# Side-chain substitutions in a minibinder against a DUF2493 domain-containing protein

The starting design was a 94-residue minibinder, modelled against a DUF2493 domain-containing protein from Bacillota.

Target sequence: MKVAVIGSRSLHINIAPFLPPETTMLISGGASGIDRQAEICARANHIPIRVFLPDYRRYPPKIAPLLRNQQIVAACDLVLAIWDGRSRGTKYTIEYAQKIGKPVDLRLFTHMSGSKSWSK

Starting binder sequence: MTIKEALKKGYKKSKKYLTEKQLDKIFEELESEEELKNEDEMFEVAAAYIDPDDPNGENAAAIEVEFDPENGGEIIFYIYSPKLERPLNFSFEV

The two are predicted to dock like this:
């Protein structure tokens, strides 16, 4: 199973507990935060990782990041989304995945009251 | 610091990786974005330098700028260039 790990740049949590046991590859957008945690997890657990970067040579600045996010969703079997409820790039990618029928496992982490809050 | 001051620092730090010609164009476009003028709202903007006389895009460059006032007031710069295997990032507190 190829798992796309997307999420907020503000979050720095270990993502390994959320991965399905049948995970064979991670897919990441190459950013900070959760994207970086995916790369750390891949290295620590010897899981192959594929990174998709925006193509600013080919596409306008307002389009390139969106197309990169579509490529991420298209390349995976499951989207694992670790989201602070605020970041717009993560919101876009979740909505795109849902629109095309790609499975999404959403884990919500907010900054309220100093406690973590998550759906599972 | 202010977002304006962070943009100036971002420009200076980016000179290690990009030319002044690339940076002047990119930062002209970034500074024209109304979103960067509001320190109370998050934003995600990008700008690129494309040379129409460079058919392979070897001198292309881009910078993404992201800000969230509620996550410590951090402003993050991502530098993209075909000469970089991977985008570089750095940040400042606003």
């Amino acid at each position: 199973m190829k798992v796309a790990v997307i999420g907020s740049r503000s979050l720095h949590i270990n993502i390994a507990p959320f991965l399905p046991p049948e995970t064979t590859m991670l897919i990441s957008g190459g950013a900070s935060g959760i994207d970086r945690q995916a790369e750390i997890c891949a290295r620590a657990n010897h899981i192959p990782i594929r990174v998709f970067l925006p193509d600013y040579r080919r596409y306008p600045p307002k389009i390139a990041p969106l197309l990169r996010n579509q490529q991420i969703v298209a390349a995976c079997d499951l989207v694992l989304a670790i989201w602070d409820g605020r970041s717009r790039g993560t919101k876009y990618t979740i909505e795109y995945a849902q629109k095309i029928g790609k499975p999404v496992d959403l884990r919500l982490f907010t900054h309220m009251s100093g406690s973590k809050s998550w759906s599972k | 610091m202010t977002i304006k001051e962070a943009l100036k620092k971002g420009y200076k730090k980016s000179k290690k990786y990009l030319t002044e010609k690339q940076l002047d164009k990119i930062f002209e476009e970034l500074e024209s974005e109304e979103e960067l003028k509001n320190e109370d709202e998050m934003f995600e903007v990008a700008a690129a330098y494309i040379d129409p006389d460079d058919p392979n895009g070897e001198n292309a460059a881009a910078i993404e700028v992201e800000f969230d006032p509620e996550n410590g007031g951090e402003i993050i710069f991502y530098i993209y260039s075909p000469k970089l295997e991977r985008p570089l990032n750095f940040s400042f507190e606003v």

The binder laid its strands across a surface formed mostly by target loops. Binder Ala46, Ala62, Glu64 and Tyr80 surrounded target Tyr56, while binder Tyr78 lay against target Arg9, Ala31 and Ser32. The binder's Glu35, Glu66, Asp68 and Glu70 formed salt bridges with the target's Arg88, Arg9 and Arg86. All structures and binding effects described here were computed rather than measured, and they may be mistaken.

Substitutions always refer to the binder. Each mutant was made from, and compared with, the best design up to that point, called the current lead.

## 1. E70W

Binder Glu70, in a loop, packed against target Arg86 and formed a salt bridge with it. The tryptophan mutant was a poorer predicted binder and was set aside. It adopted a different pose, in which Trp70 made no steady target contact. A bulky, neutral indole was probably ill suited to this polar site.

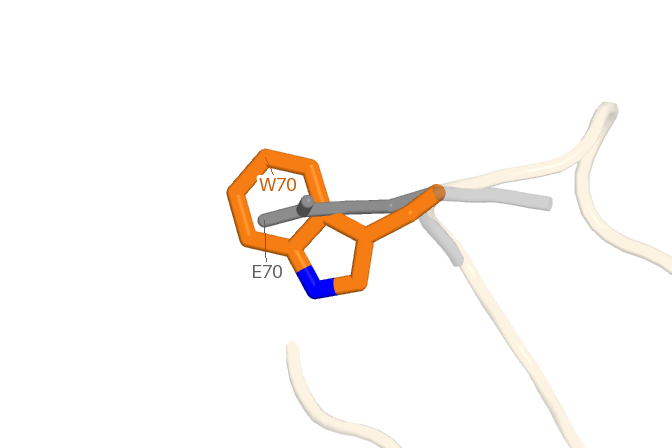
E70W, with the old binder laid onto the new pose and no target residue near enough to draw; close-ups show old side chains in gray, new ones in orange and target residues in blue. Throughout, dashed lines are the polar contacts of just the one model drawn; the text counts only contacts that most of the models share.

## 2. Y78E

On the binder's third strand, Tyr78 packed against target Arg9 and Ala31 and hydrogen-bonded to Ser32. With glutamate there, predicted binding was reduced, and the starting design remained the lead. The mutant could not be placed reliably. Pressing a carboxylate against the small nonpolar alanine may have cost more than the nearby arginine could repay.

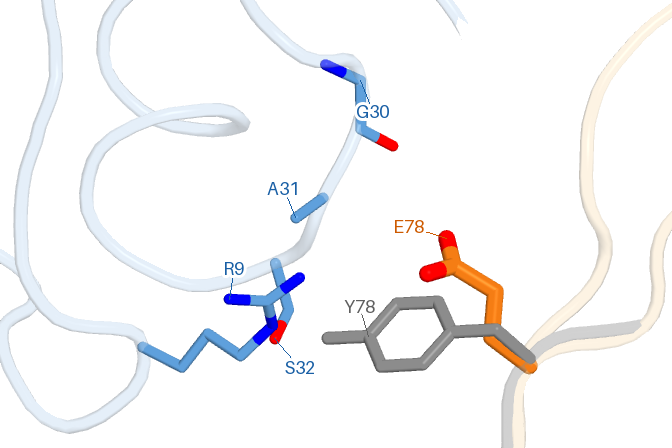
Y78E laid onto the earlier pose, with target Arg9, Gly30, Ala31 and Ser32.

## 3. I50R

Ile50, in a binder loop, rested on target Arg57 and was exchanged for arginine. This mutant outperformed the starting design in silico and became the current lead. Arg50 only grazed target Tyr56, Arg57 and Arg58, but contacts appeared elsewhere: binder Glu44 packed on target Arg88, binder Ala48 on target Pro61, and the backbone of binder Gly57 hydrogen-bonded to target Arg57. The benefit may have been indirect, with a long polar side chain letting the binder settle differently.

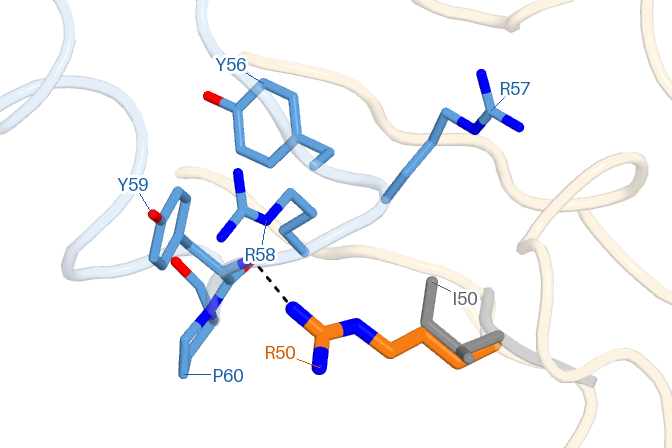
I50R beside target residues Tyr56 to Pro60.

## 4. L88E

Leu88, on the binder's fourth strand, had no steady contact with the target. Replacing it with glutamate left predicted binding essentially unchanged, and the substitution was not kept. Glu88 also stayed clear of the target, consistent with a position outside the interface.

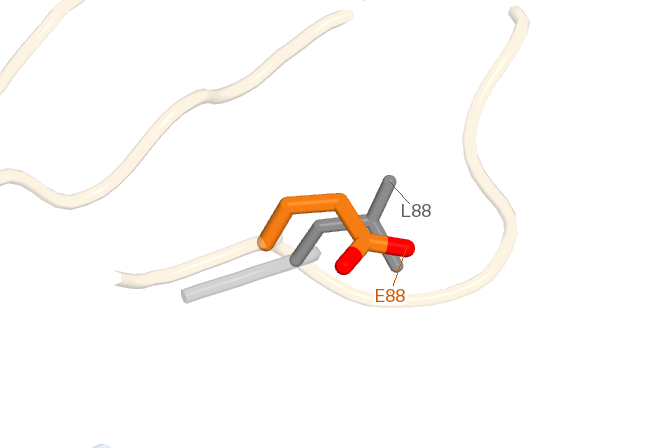
L88E, with no target residue close enough to draw.

## 5. E44M, A62N and Y78D

Three binder strand positions changed together. Glu44 had packed on target Arg88 and hydrogen-bonded to the backbone of Arg88 and Gly89; Ala62 had touched target Tyr56; and Tyr78 had contacted target Ala31 and Ser32. Predicted affinity fell sharply, so the lead stood. No dependable pose emerged. Methionine cannot reproduce a carboxylate's hydrogen bonds, asparagine adds polar bulk, and aspartate repeats the charge tried at position 78, but their shares of the loss could not be separated.

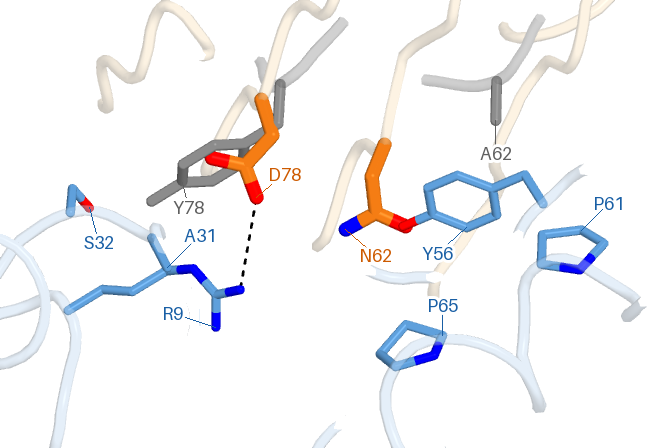
Y78D and A62N, with target Arg9, Ala31, Ser32, Tyr56, Pro61 and Pro65.

## 6. A46Q, A47V and N56Y

On the binder's first strand, Ala46 packed against target Tyr56 and Pro61, and Ala47 brushed Pro61. The backbone of binder loop residue Asn56 hydrogen-bonded to target Arg57. The triple mutant underperformed in silico and was dropped.

Gln46 additionally reached target Pro65, Val47 remained marginal, and the new tyrosine kept the backbone bond while packing on target Arg58. Binder Arg50 also bonded to the backbone of target Tyr56. However, binder Glu44 lost its hold on target Arg88 and Gly89, suggesting that the added bulk shifted the strand at the expense of an existing anchor.

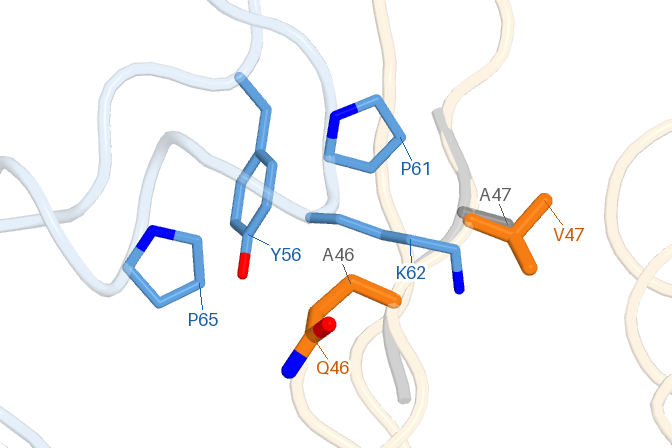
A46Q and A47V near target Tyr56, Pro61, Lys62 and Pro65.

## 7. E35S

Binder loop residue Glu35, which formed a salt bridge with target Arg88, was shortened to serine. Predicted affinity held about level, and the lead was retained. Ser35 made no steady target contact, and the bridge from binder Glu70 to target Arg86 also disappeared. Both ion pairs seemed dispensable, perhaps because water competes well for such charges.

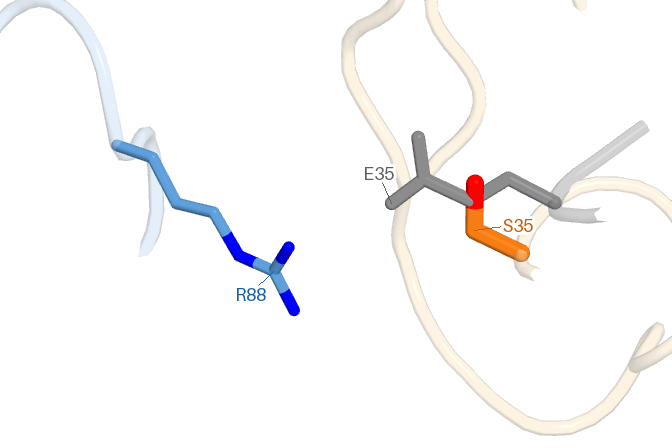
E35S and target Arg88.

## 8. A46R, A62W and E66Q

Binder Ala46 and Ala62 both lay against target Tyr56, with Ala46 also touching Pro61, while binder Glu66 packed and paired with target Arg9. Changing these three strand residues gave a much poorer predicted binder, which was discarded. Its position on the target was uncertain. Large side chains may have crowded Tyr56, and glutamine removed the charge facing Arg9, though neither effect was isolated.

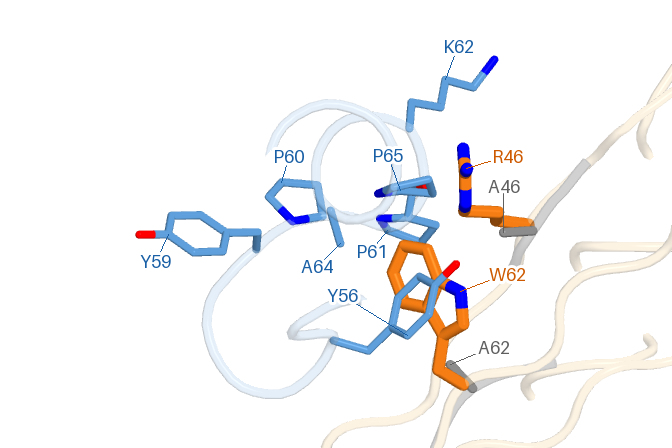
A62W and A46R laid onto the earlier pose, with target residues including Tyr56, Pro61 and Pro65.

## 9. L23A, N59G and Y78M

Neither Leu23, in the binder's second helix, nor Asn59, in a loop, touched the target steadily. Binder Tyr78 packed on target Ala31 and hydrogen-bonded to Ser32. Predicted binding was improved, and all three substitutions passed into the new lead.

Ala23 and Gly59 stayed off the interface, and Met78 kept the Ala31 packing without the hydrogen bonds. Binder Met42, Asp68 and Asn71 gained packing on target Arg88, Arg86 and His111, respectively, while binder Gly57 lost its backbone bond. A flexible nonpolar side chain plausibly suited Ala31, but the gain could not be assigned to methionine alone.

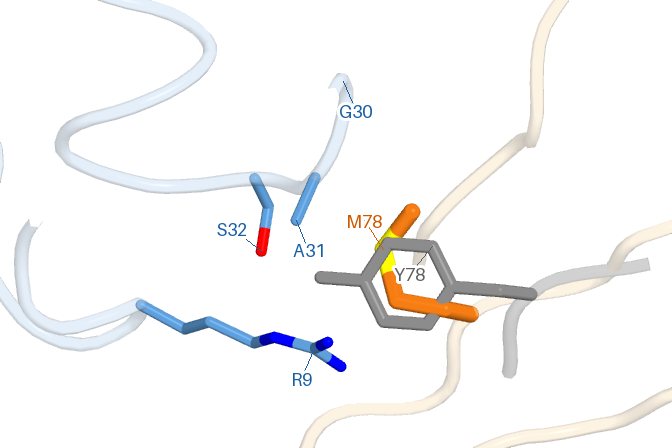
Y78M with target Arg9, Gly30, Ala31 and Ser32.

## 10. Y80R

Tyr80, on the binder's third strand, packed against target Pro54 and Tyr56. Predicted affinity fell when arginine took its place, and the lead was kept. Arg80 retained both contacts but brought positive charge close to target Arg9 and Arg68. Binder Ala60 and Pro87 also lost their packing on target Arg57 and Leu53, respectively. Repulsion probably made arginine a weak stand-in for the neutral ring.

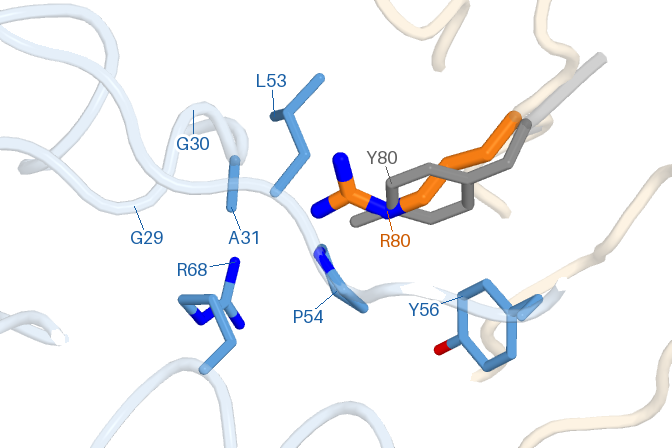
Y80R among target residues including Pro54, Tyr56 and Arg68.

## 11. E70R, M78Q and P87Y

In the current lead, binder Glu70 packed on target Arg86, Met78 on target Ala31, and the loop residue Pro87 on target Leu53. The combined mutant was a poorer predicted binder and was not carried forward. Gln78 reached target Arg9 and restored hydrogen bonding to Ser32, and Tyr87 spread over target Gly30, Ala31, Leu53 and Pro54. Arg70, however, placed like charge beside target Arg86. That repulsion, or the loss of proline's rigidity, may have outweighed the added contacts.

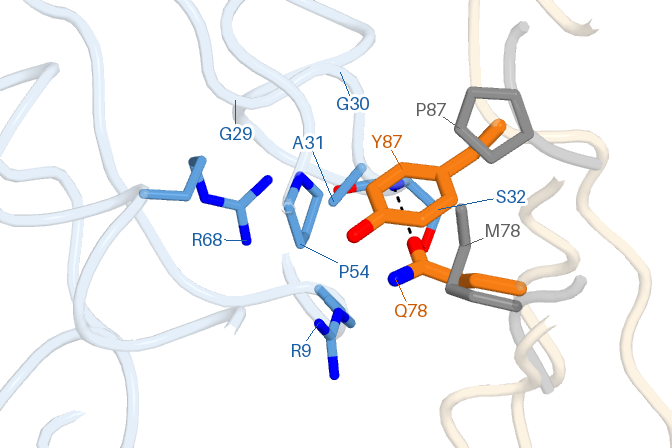
P87Y and M78Q with target residues including Arg9, Ala31, Ser32 and Pro54.

## 12. M1R, R50E and P87I

Binder Met1 had no steady target contact, Arg50 packed on target Arg57 and bonded to its backbone, and Pro87 lay on target Leu53. With these loop residues replaced, predicted binding was greatly reduced, and the lead did not change. No convincing pose was obtained, so the contacts could not show which substitution was responsible.

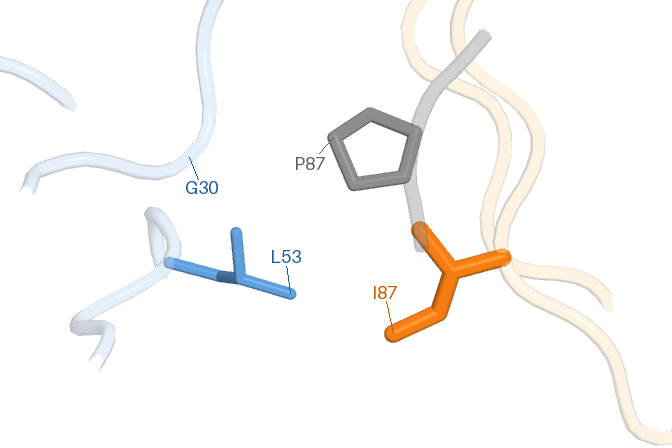
P87I laid onto the earlier pose, with target Gly30 and Leu53.

## 13. L88E

Binder Leu88, still without steady target contact, was again changed to glutamate, now in the background containing Ala23, Gly59 and Met78. Predicted affinity rose, making this mutant the current lead. Glu88 remained off the interface, though binder Met78 gained packing on target Arg9. Extra negative charge might suit an arginine-rich target, but the same substitution had been neutral earlier, and the contacts did not clearly explain the difference.

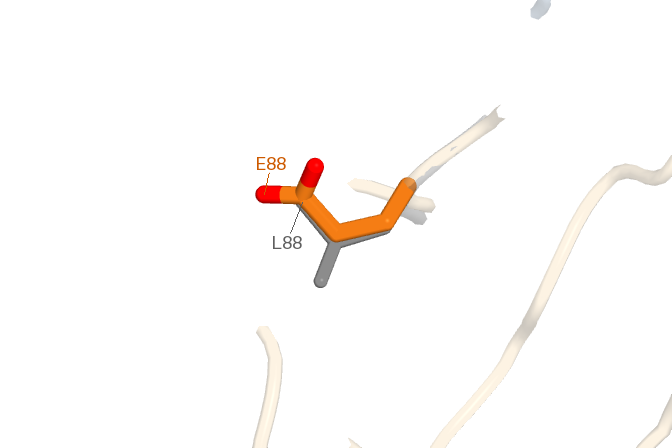
L88E, without any target residue near enough to show.

## 14. M42L

Binder loop residue Met42 packed on target Arg86 and Arg88. The leucine mutant performed much like the lead in silico and was not adopted. Leu42 kept both contacts and added a backbone hydrogen bond to target Arg88, while binder Met78 lost contact with target Arg9. Either hydrophobic residue seemed able to cover the arginines' aliphatic stems.

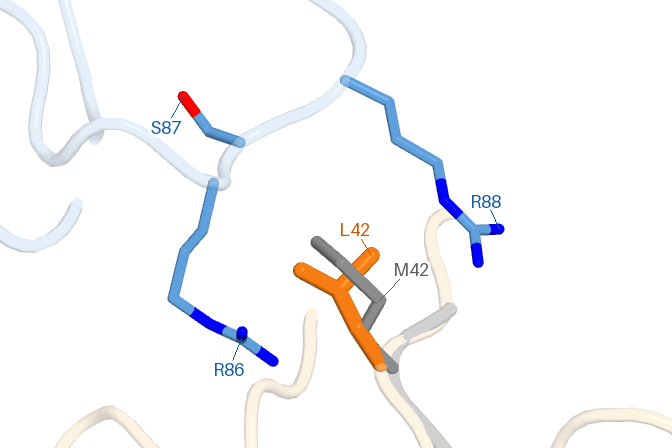
M42L against target Arg86, Ser87 and Arg88.

## 15. E58D

Glu58, in a binder loop, only skimmed target Arg57. Shortening it to aspartate made no appreciable difference to predicted binding, and the lead stood. Asp58 was just as peripheral and carried the same charge, which probably explained the tolerance.

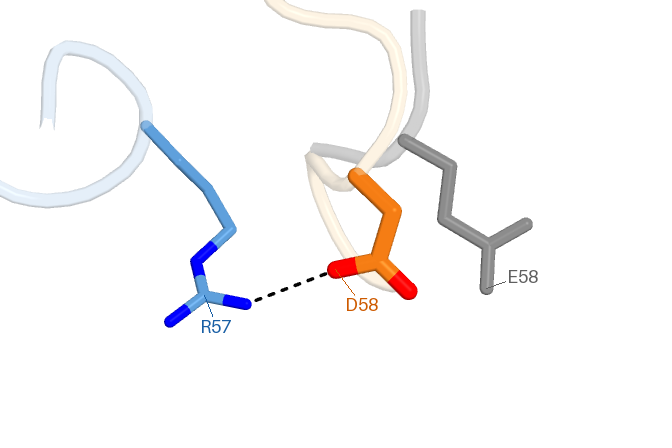
E58D near target Arg57.

## 16. P87I

Binder Pro87, which packed on target Leu53, was now changed to isoleucine alone. Predicted affinity fell steeply, and proline was retained. Ile87 touched target Gly30 as well as Leu53, and binder Pro82 gained packing on target Arg57. Yet the adjacent binder Arg86 lost its salt bridge to target Glu39 and its packing on Val51. Proline's constrained backbone may have held that arginine in position, and its removal could also account for the loss in mutant 12.

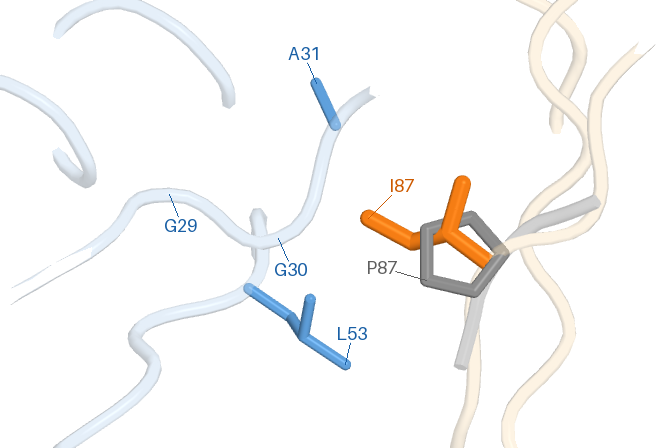
P87I with target Gly29, Gly30, Ala31 and Leu53.

## 17. R50E

Binder Arg50 packed on target Arg57 and hydrogen-bonded to the backbone of target Tyr59. Reversing its charge left predicted binding about the same, so arginine stayed. Glu50 kept the packing and traded the hydrogen bond for a salt bridge with Arg57. Binder Ala46 gained contact with target Tyr56, while binder Met78 lost target Arg9. The position apparently accepted a long polar side chain of either charge.

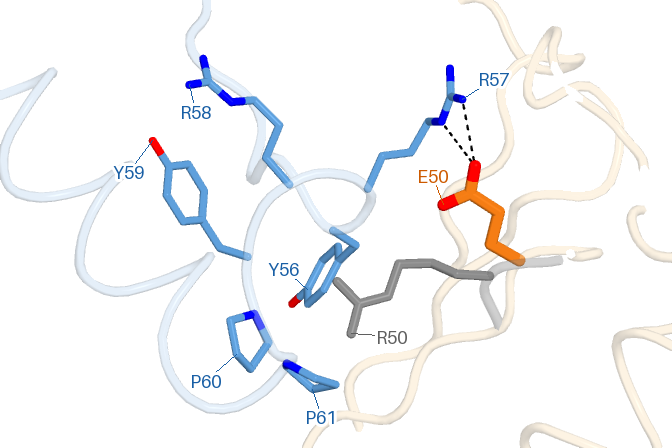
R50E beside target residues Tyr56 to Pro61.

## 18. P69D

Pro69 sat in a binder loop with no steady target contact. The aspartate mutant matched the lead in silico, near enough, and did not replace it. The backbone of Asp69 hydrogen-bonded to target Lys116. Binder Glu33 paired with target Lys62, Arg50 bonded to the backbone of target Arg57, and Asn71 packed on target Ser10, while Met78 lost target Arg9. These scattered contacts seemed to bring little net benefit.

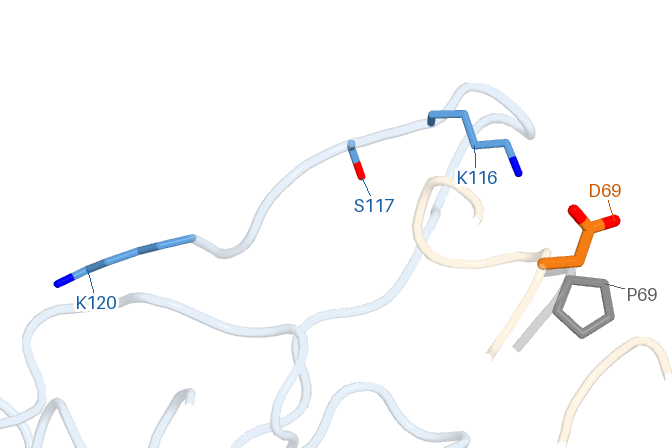
P69D near target Lys116, Ser117 and Lys120.

## 19. A62S

Ala62, on the binder's second strand, packed against target Tyr56. Adding a hydroxyl by substituting serine reduced predicted binding, and the mutant was set aside. Ser62 still touched Tyr56, and binder Ala46 gained the same contact. Binder Arg86, however, left target Val51 and approached the like-charged target Arg36. A polar group against the aromatic ring was probably unfavorable, though the link to the arginine's movement was unclear.

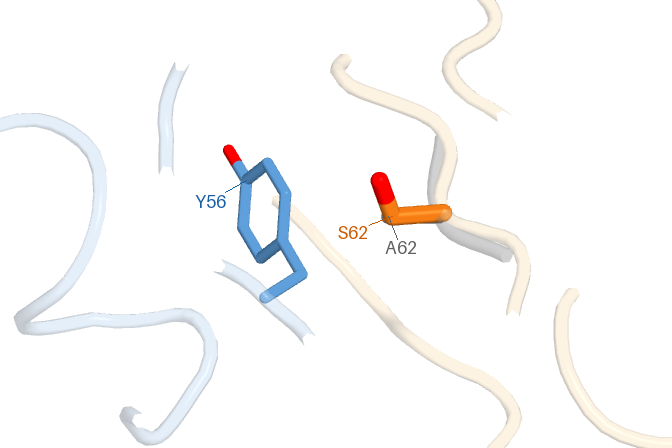
A62S against target Tyr56.

## What the predictions favor

The best design was mutant 13, which carried L23A, I50R, N59G, Y78M and L88E. It was a far better predicted binder than the starting design, and its interface was modelled with confidence.

Final binder sequence: MTIKEALKKGYKKSKKYLTEKQADKIFEELESEEELKNEDEMFEVAAAYRDPDDPNGEGAAAIEVEFDPENGGEIIFMIYSPKLERPENFSFEV

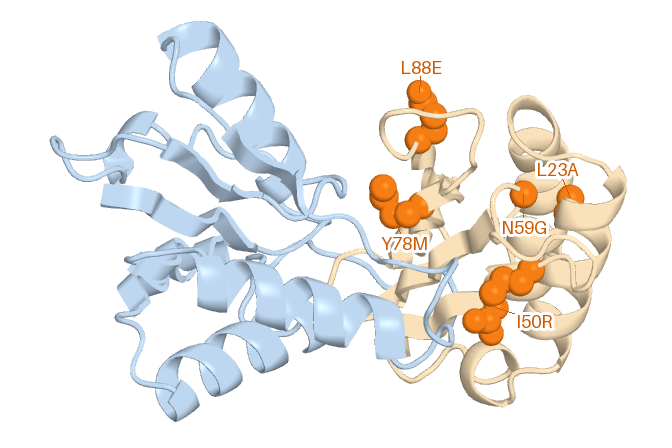
The final complex, with the target in pale blue, the binder in pale orange and side chains that differ from the start as orange spheres.

The predictions favored a close, largely nonpolar fit around target Tyr56, with alanine at binder position 62 and a neutral aromatic ring at 80, supported by Ala48 and a hydrogen bond from Glu64. Over target Ala31, binder position 78 did best with methionine, although that substitution was never tested alone. Binder Pro87 on target Leu53 was strongly preferred to isoleucine, apparently because it positioned binder Arg86 against target Glu39 and Val51.

Acidic binder residues met the target's arginines: Glu64 and Glu66 at Arg9, Asp68 at Arg86, and Glu44 at Arg88 and the adjoining backbone. Their individual contributions were not isolated. Binder position 42 accepted methionine or leucine, position 50 accepted either charge, and the changes tried at 35, 58 and 69 mattered little.

The predictions disfavored acid at binder position 78, arginine at 80, tryptophan at 70 and even a small polar group at 62. Less certainly, they argued against bulk at 46 and 62 and positive charge at 70. Added contacts did not reliably raise predicted affinity, particularly when binder Glu44 or Arg86 lost its hold on the target.